Q: The target is a putative resolvase from Actinomycetes, possibly a single domain of it: MKLSEWARRNGVHYQTAWQWARDGKMPVPVIKTATGRYLVLEQQAVPPGRAVAYCRVSSADQSNDLERQAGRVVTAATGMGLVVAEVVTEVGSGLNDKRPKLARLLRDATVTTIVVEHRDRLTRFGLEHLTAALEAAGRRIVIIDEEGVDDDLVRDMTEVLTSFCARLYGRRSAARRAKAALRAAGEAA

The starting design is a 66-residue minibinder: SMEEERRQRKIAAVRGNIELLKIVIRAFRMALRAASDEEMARDIRRFIAQAQDYLRYYQELLARLQ

Folding the sequences together gives this model.
């Protein structure tokens, strides 16, 4: 597309568009021809939405792992040609739905790609339905390690058992009773 | 090789998660029998179903890794 045509379509004076092209500030890719003119690449007619990395750990004492996740996810996304606009970190269990930062990303329609290390960083349950709903809106989830194994599983399951023990027996003994239930279940095997 | 060692470590972790989930499901079933109200029983049943879905996922993953 000629730069002048792009400028006309976008309501920009040609001289302004030319200055943006010269200064590398165009919002879309351009090339400079041998005659010194700028051409706008037509296959970039609509800017893509934002790509956001999402990183999660189950407990605040694992916060250093958030940096490792972010580094791995951003590196992989860059290798795929994605520009990560934001890295979102959250402390919260993969076994429950109380993750306000994830909920914010899901409600934000300008976020068209959510990049995660492996599926358990995002959710352990309902991933197929979440993916389908996003795809219907032209949005996607990118998982860097499809065969990743989350080592937070024991902590998450123990917290769930502790929660039920607190409701059954009171909070004072909940952790002890949850641990005892796990031992008894393992011995019954 | 480093690739085979990494694969074997993943297999071991997946097997460990499978055994943990079996134990957890059994523990939830014990808690379900002790539940005194229907809201708690419903919550426990939901987590049993979630743990069973995890168990299926890791069993399928183990089959692919082997």
């Amino acid at each position: 597309m000629k730069l002048s045509e792009w400028a006309r379509r976008n309501g920009v004076h040609y001289q302004t568009a030319w200055q943006w092209a010269r200064d590398g500030k165009m919002p879309v890719p351009v090339i400079k021809t041998a005659t010194g003119r700028y051409l706008v690449l037509e296959q970039q007619a609509v800017p893509p939405g934002r790509a956001v990395a999402y990183c999660r750990v189950s407990s605040a004492d694992q916060s250093n792992d958030l940096e490792r996740q972010a580094g791995r996810v951003v590196t992989a996304a860059t290798g795929m040609g994605l520009v990560v606009a934001e890295v979102v970190t959250e402390v919260g269990s993969g076994l429950n739905d109380k993750r306000p930062k994830l909920a914010r990303l899901l409600r934000d329609a300008t976020v068209t790609t959510i990049v995660v290390e492996h599926r358990d960083r995002l959710t352990r349950f309902g991933l197929e339905h979440l993916t389908a709903a996003l795809e219907a809106a032209g949005r996607r989830i990118v998982i860097i390690d499809e065969e990743g194994v989350d080592d937070d599983l024991v902590r998450d399951m123990t917290e769930v058992l502790t929660s039920f023990c607190a409701r059954l027996y009171g909070r004072r003994s909940a952790a002890r009773r949850a641990k005892a239930a796990l031992r008894a279940a393992g011995e019954a095997a | 090789s480093m690739e085979e060692e990494r694969r074997q470590r993943k297999i071991a972790a997946v097997r460990g998660n499978i055994e943990l989930l079996k134990i957890v499901i059994r523990a939830f079933r014990m808690a379900l029998r002790a539940a005194s109200d229907e809201e708690m029983a419903r919550d426990i049943r939901r987590f049993i179903a979630q743990a069973q879905d995890y168990l299926r996922y890791y069993q399928e993953l183990l089959a692919r890794l082997q």

How does it sit on the target?

A: It lies against it with two helices. On the first, L20, L21, V24 and F28 meet a largely nonpolar target stretch from L153 to F164, while I23 and R26 reach the area around target A185. The second runs from M40, beside target R167 and L168, through F47 and Y54 to L61, beside target E147. Every structure and outcome here is a model's prediction, untested by experiment.

Q: Up, down, or flat: predicted binding after M40L?

A: Up, by a large margin. Methionine on the second helix touches target R167 and L168. Leucine keeps both and adds F164, so its compact, branched shape probably fits this patch more snugly. Elsewhere, binder F47 gains target F125 and M157, and binder V14 meets V149, although binder K10 loses its hydrogen bond to the backbone of E147. This mutant becomes the working design.

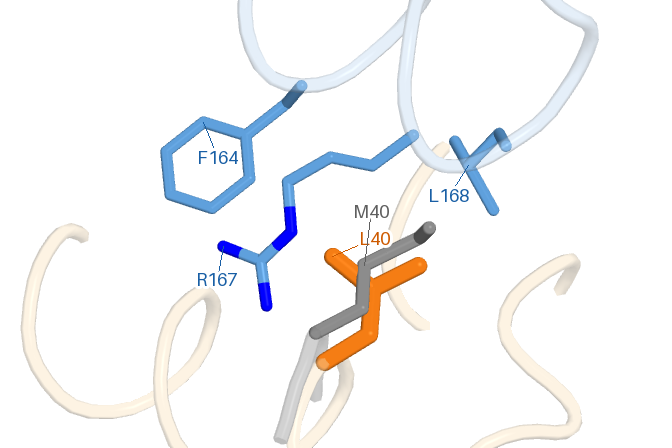
M40L beside target F164, R167 and L168, with the old side chain in gray, the new one in orange and target residues in blue. Throughout, dashed lines are the polar contacts of just the one model drawn; the description keeps to bonds found in a majority of the models.

Q: A colleague thinks the I23K mutant binds more poorly than the working design. Do the predictions agree?

A: No, predicted binding is comparable. Isoleucine on the first helix rests against target L182, A185 and G186, whereas lysine reaches only G186. The lost contacts apparently add little, and the working design keeps I23.

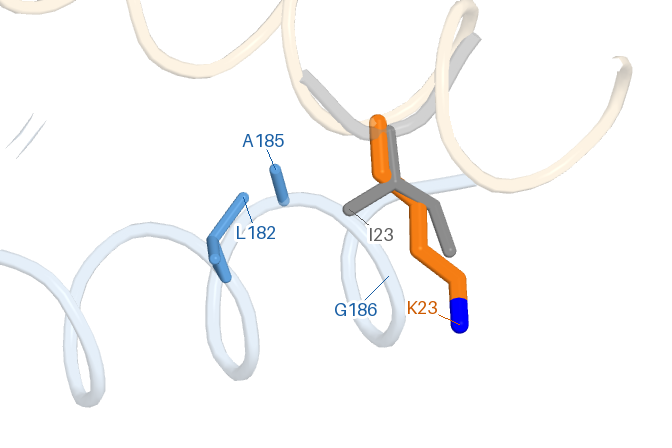
I23K with target L182, A185 and G186.

Q: Would you estimate that F28E improves, impairs, or maintains binding?

A: It is predicted to impair it. The phenylalanine ring lies against target V160, L161 and F164, and glutamate holds on to F164 alone. The likely cost is placing a charge, which prefers water, against a greasy surface. A new contact between binder L21 and target M157 does not make up for it, so F28 stays.

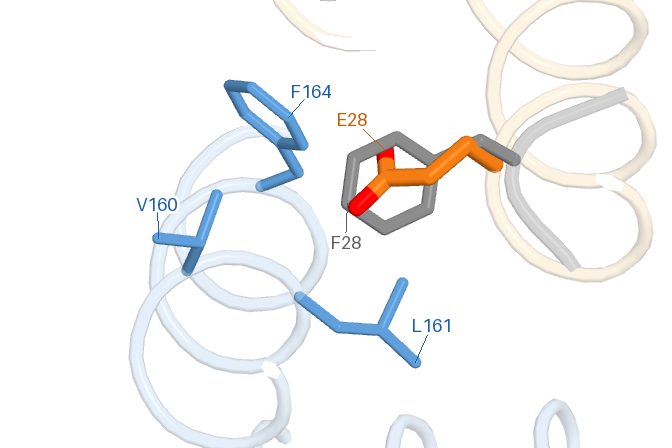
F28E with target V160, L161 and F164.

Q: Is the A31L mutant expected to bind less well than the working design?

A: No, it is expected to bind better. Alanine on the first helix only grazes target L168. Leucine extends to L161, C165 and L168, apparently filling nonpolar space that a methyl group leaves empty. Binder I23 loses touch with target L182, but the balance is favorable, and A31L joins M40L in the working design.

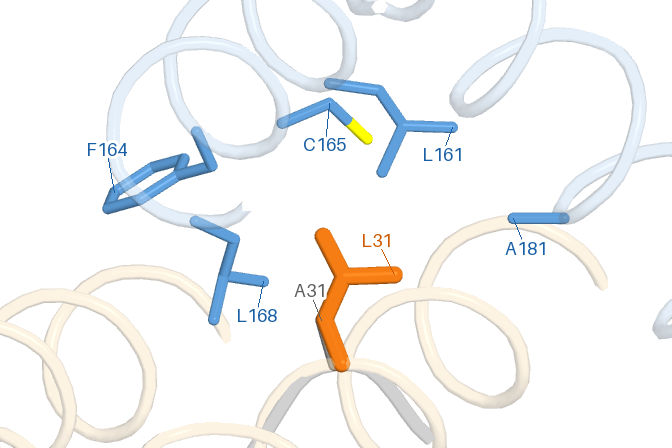
A31L with target L161, F164, C165, L168 and A181.

Q: With L31 in place, how would you classify I23K: affinity-enhancing, affinity-reducing, or neutral?

A: Neutral, as modelled. Here isoleucine touches target A185 and G186, and lysine keeps both while adding L182, presumably through the hydrocarbon part of its chain. Binder D43 also settles against target R167. Lysine thus fares about the same whether it sheds contacts or gains them, and the edit is not carried forward.

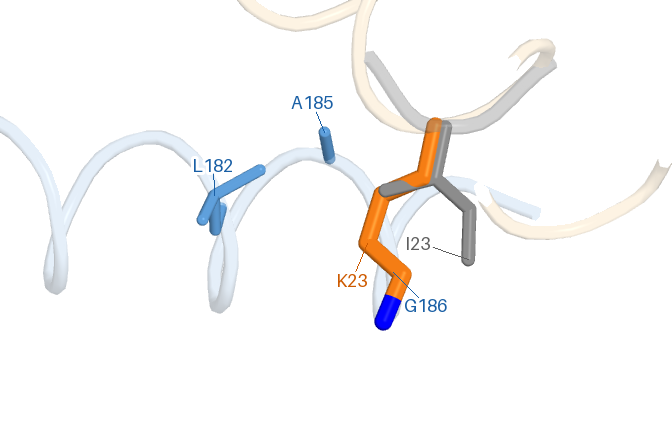
I23K shown against target L182, A185 and G186.

Q: And computed binding after I23H: up, down, or flat?

A: Down. Histidine gives up target A185 and touches only G186. The earlier lysine mutant is also left with just G186 and pays no penalty, so the contacts do not explain the difference. Perhaps a rigid ring is harder to accommodate here than either aliphatic chain. I23 remains.

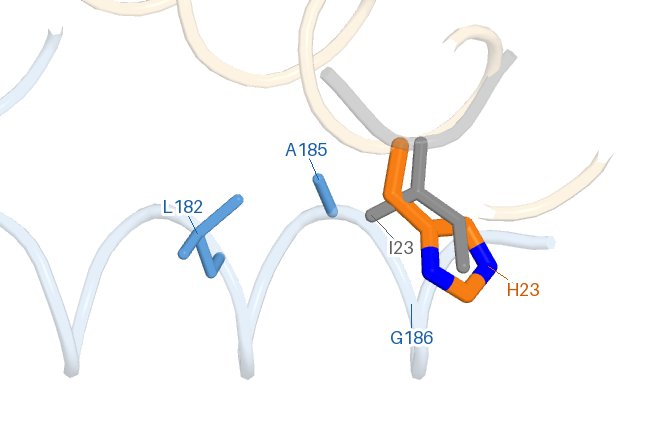
I23H with target L182, A185 and G186.

Q: Is it true, as my colleague suspects, that A13M binds more poorly than the working design?

A: No, modelled binding is comparable. Alanine on the first helix already touches V149 in a target loop, and the longer methionine finds no further partner. Binder Y58 gains contact with V149, but binder K10 loses its salt bridge to E147 and binder N17 its hydrogen bond to the backbone of D150. These shifts may roughly cancel, and A13 stays.

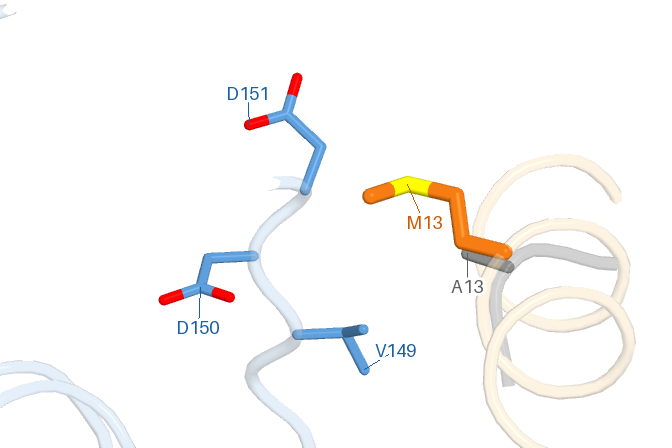
A13M with target V149, D150 and D151.

Q: What is your estimate for L20F: does it improve, impair, or maintain binding?

A: It is predicted to improve it. Leucine on the first helix contacts target L153 and V154. Phenylalanine retains them and reaches M157, whose sulfur-containing side chain is generally a good partner for an aromatic ring. That broader nonpolar contact plausibly accounts for the gain. Binder Y58 also picks up target V149, while binder N17 loses its hydrogen bond to the D150 backbone. The working design now carries L20F, A31L and M40L.

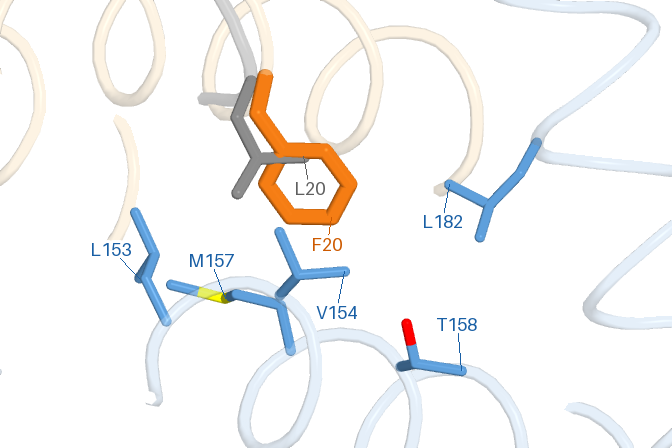
L20F with target L153, V154, M157, T158 and L182.

Q: Does the L61A mutant bind less well than this working design?

A: No, just as well in the prediction. Near the end of the second helix, alanine still touches target E147 as leucine does, so the extra bulk seems dispensable. Binder Y57 gains a hydrogen bond to the backbone of target E146, and binder R64 a salt bridge with E147, while binder A27 parts from L161. With no clear advantage, L61 is retained.

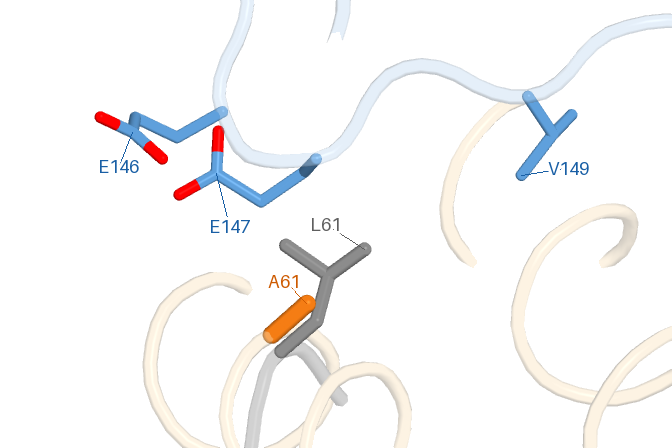
L61A with target E146, E147 and V149.

Q: Would you class F20W as affinity-enhancing, affinity-reducing, or neutral?

A: Strongly affinity-reducing, as computed. Tryptophan keeps target V154 and reaches L182, but loses L153 and M157. Its larger double ring probably cannot sit where phenylalanine does and turns elsewhere. Taken with leucine, this suggests a site that rewards size only up to a limit. F20 stays.

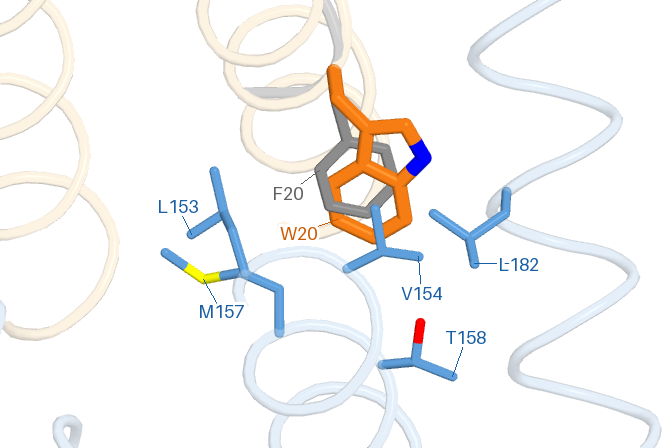
F20W with target L153, V154, M157, T158 and L182.

Q: Does predicted binding go up, go down, or stay flat after Q50I?

A: Down, sharply. Glutamine and isoleucine both touch F125 in a target loop, so the local contact does not explain the drop. The differences appear on the binder's other helix: F20 loses target L153, V24 loses M157, and K10 trades E147 for V149, while I23 gains L182 and F28 gains M157. Isoleucine branches next to the backbone and may alter how the helices are seated. The working design keeps Q50.

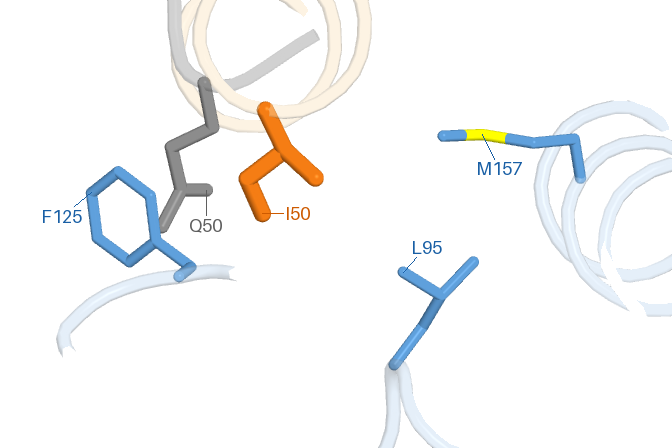
Q50I with target L95, F125 and M157.

Q: My colleague expects Y54E to bind more poorly than the working design. What is your opinion?

A: The prediction agrees, and the loss is large. Tyrosine on the second helix hydrogen-bonds to target D120 and R124, and lies against them as well as F125, L153 and M157. Glutamate replaces all this with salt bridges to target R119 and R124. Binder F47 also loses M157, and binder Y58 its hydrogen bond to D120. Even with new polar links from binder Y57 and R64, charge pairing seems a poor substitute for a ring that serves polar and nonpolar neighbors together. Y54 stays.

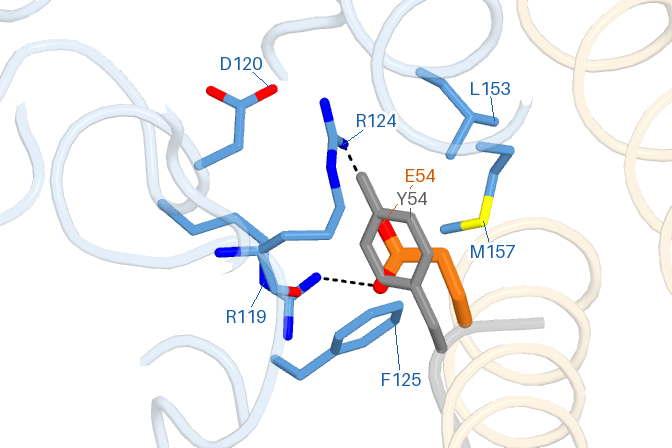
Y54E with target R119, D120, R124, F125, L153 and M157.

Q: Is Y58I likely to improve, impair, or maintain binding?

A: It is expected to maintain it. This tyrosine hydrogen-bonds to target D120 and touches V149, whereas isoleucine makes no lasting contact with the target. Binder Y54 also loses M157. However, binder V14 now meets V149 and binder K10 hydrogen-bonds to the backbone of E147, which may compensate. Y58 is kept, though its hydrogen bond looks dispensable.

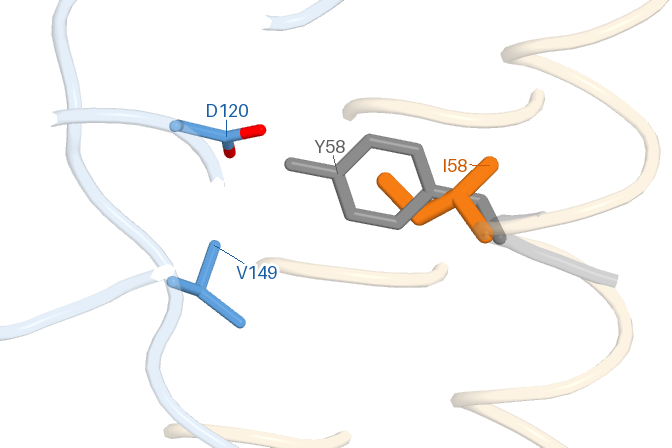
Y58I with target D120 and V149.

Q: Does the F28L mutant bind less well than the working design?

A: No, it is modelled to bind about as well. Leucine lets go of target V160 but holds L161 and F164. Binder A27 and L31 lose L161 and binder D43 loses F164, while binder I23 gains L182, all with little net effect. Set beside the glutamate mutant, this suggests that position 28 needs a nonpolar side chain, though not necessarily a ring. The working design is unchanged.

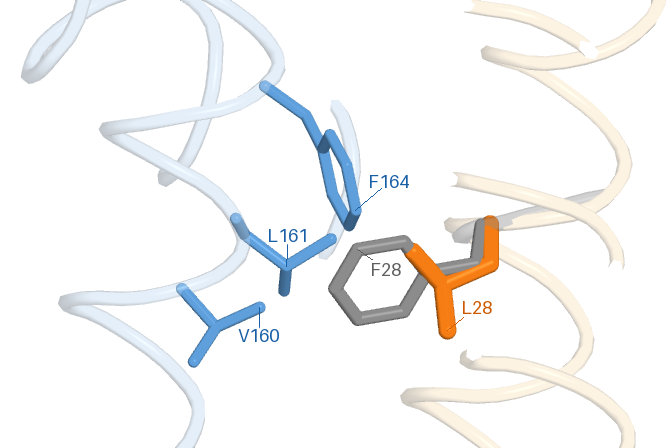
F28L with target V160, L161 and F164.

Q: Which class fits Q50V: affinity-enhancing, affinity-reducing, or neutral?

A: Affinity-reducing in the prediction, and heavily so. Valine touches target F125 just as glutamine does, but the distant shifts seen with isoleucine recur, including binder F20 leaving L153 and binder V24 leaving M157. Both replacements branch at the beta carbon, which helices tend to disfavor, and both lack glutamine's polar amide. Either feature could be responsible. Q50 remains.

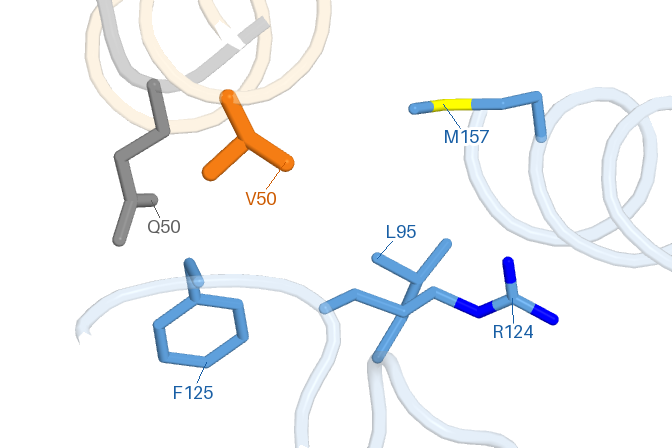
Q50V with target L95, R124, F125 and M157.

Q: Up, down, or flat: modelled binding after L40W?

A: Down. Tryptophan touches target F164, R167 and L168 as leucine does, and even adds a hydrogen bond to the backbone of F164. Binder I23 gains L182, but other binder residues suffer: A27 loses target L161, L31 loses L168, and F47 loses F164. The bulky ring probably props them away from the surface, so L40 stays.

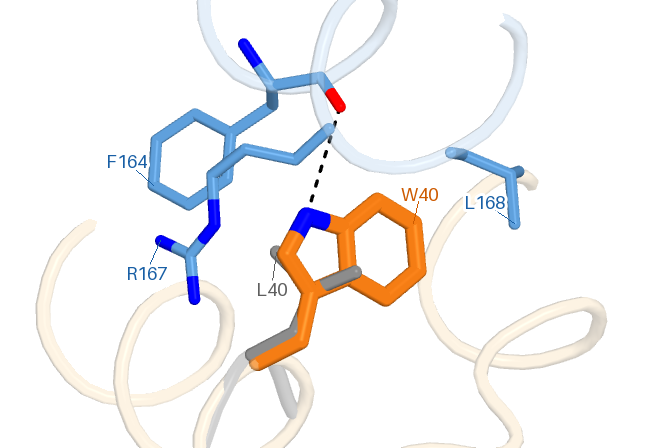
L40W with target F164, R167 and L168.

Q: Which design ranks highest overall?

A: The one carrying L20F, A31L and M40L, which has a confidently modelled interface and is predicted to bind far better than the start. Its sequence is: SMEEERRQRKIAAVRGNIEFLKIVIRAFRMLLRAASDEELARDIRRFIAQAQDYLRYYQELLARLQ

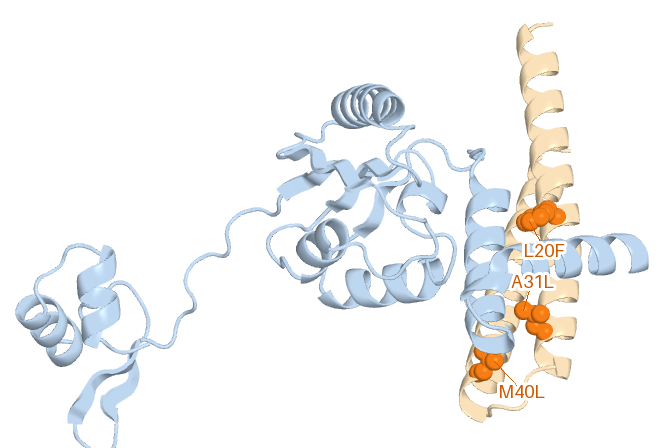
The whole final complex, with the target in pale blue, the binder in pale orange and the side chains from L20F, A31L and M40L as orange spheres.

Q: What does this target want from a binder?

A: The predictions favor well-fitted nonpolar side chains along the target's helical surface from L153 to L168. On the binder, that means phenylalanine at 20, leucine at 31 and 40, and phenylalanine or leucine at 28. They also favor tyrosine at 54, linking that surface to target D120 and R124, and glutamine at 50 beside target F125.

Binder positions 13, 58 and 61 tolerate the replacements tried, and 23 accepts lysine. The choices to avoid, by these predictions, are tryptophan at 20 or 40, glutamate at 28 or 54, isoleucine or valine at 50, and histidine at 23.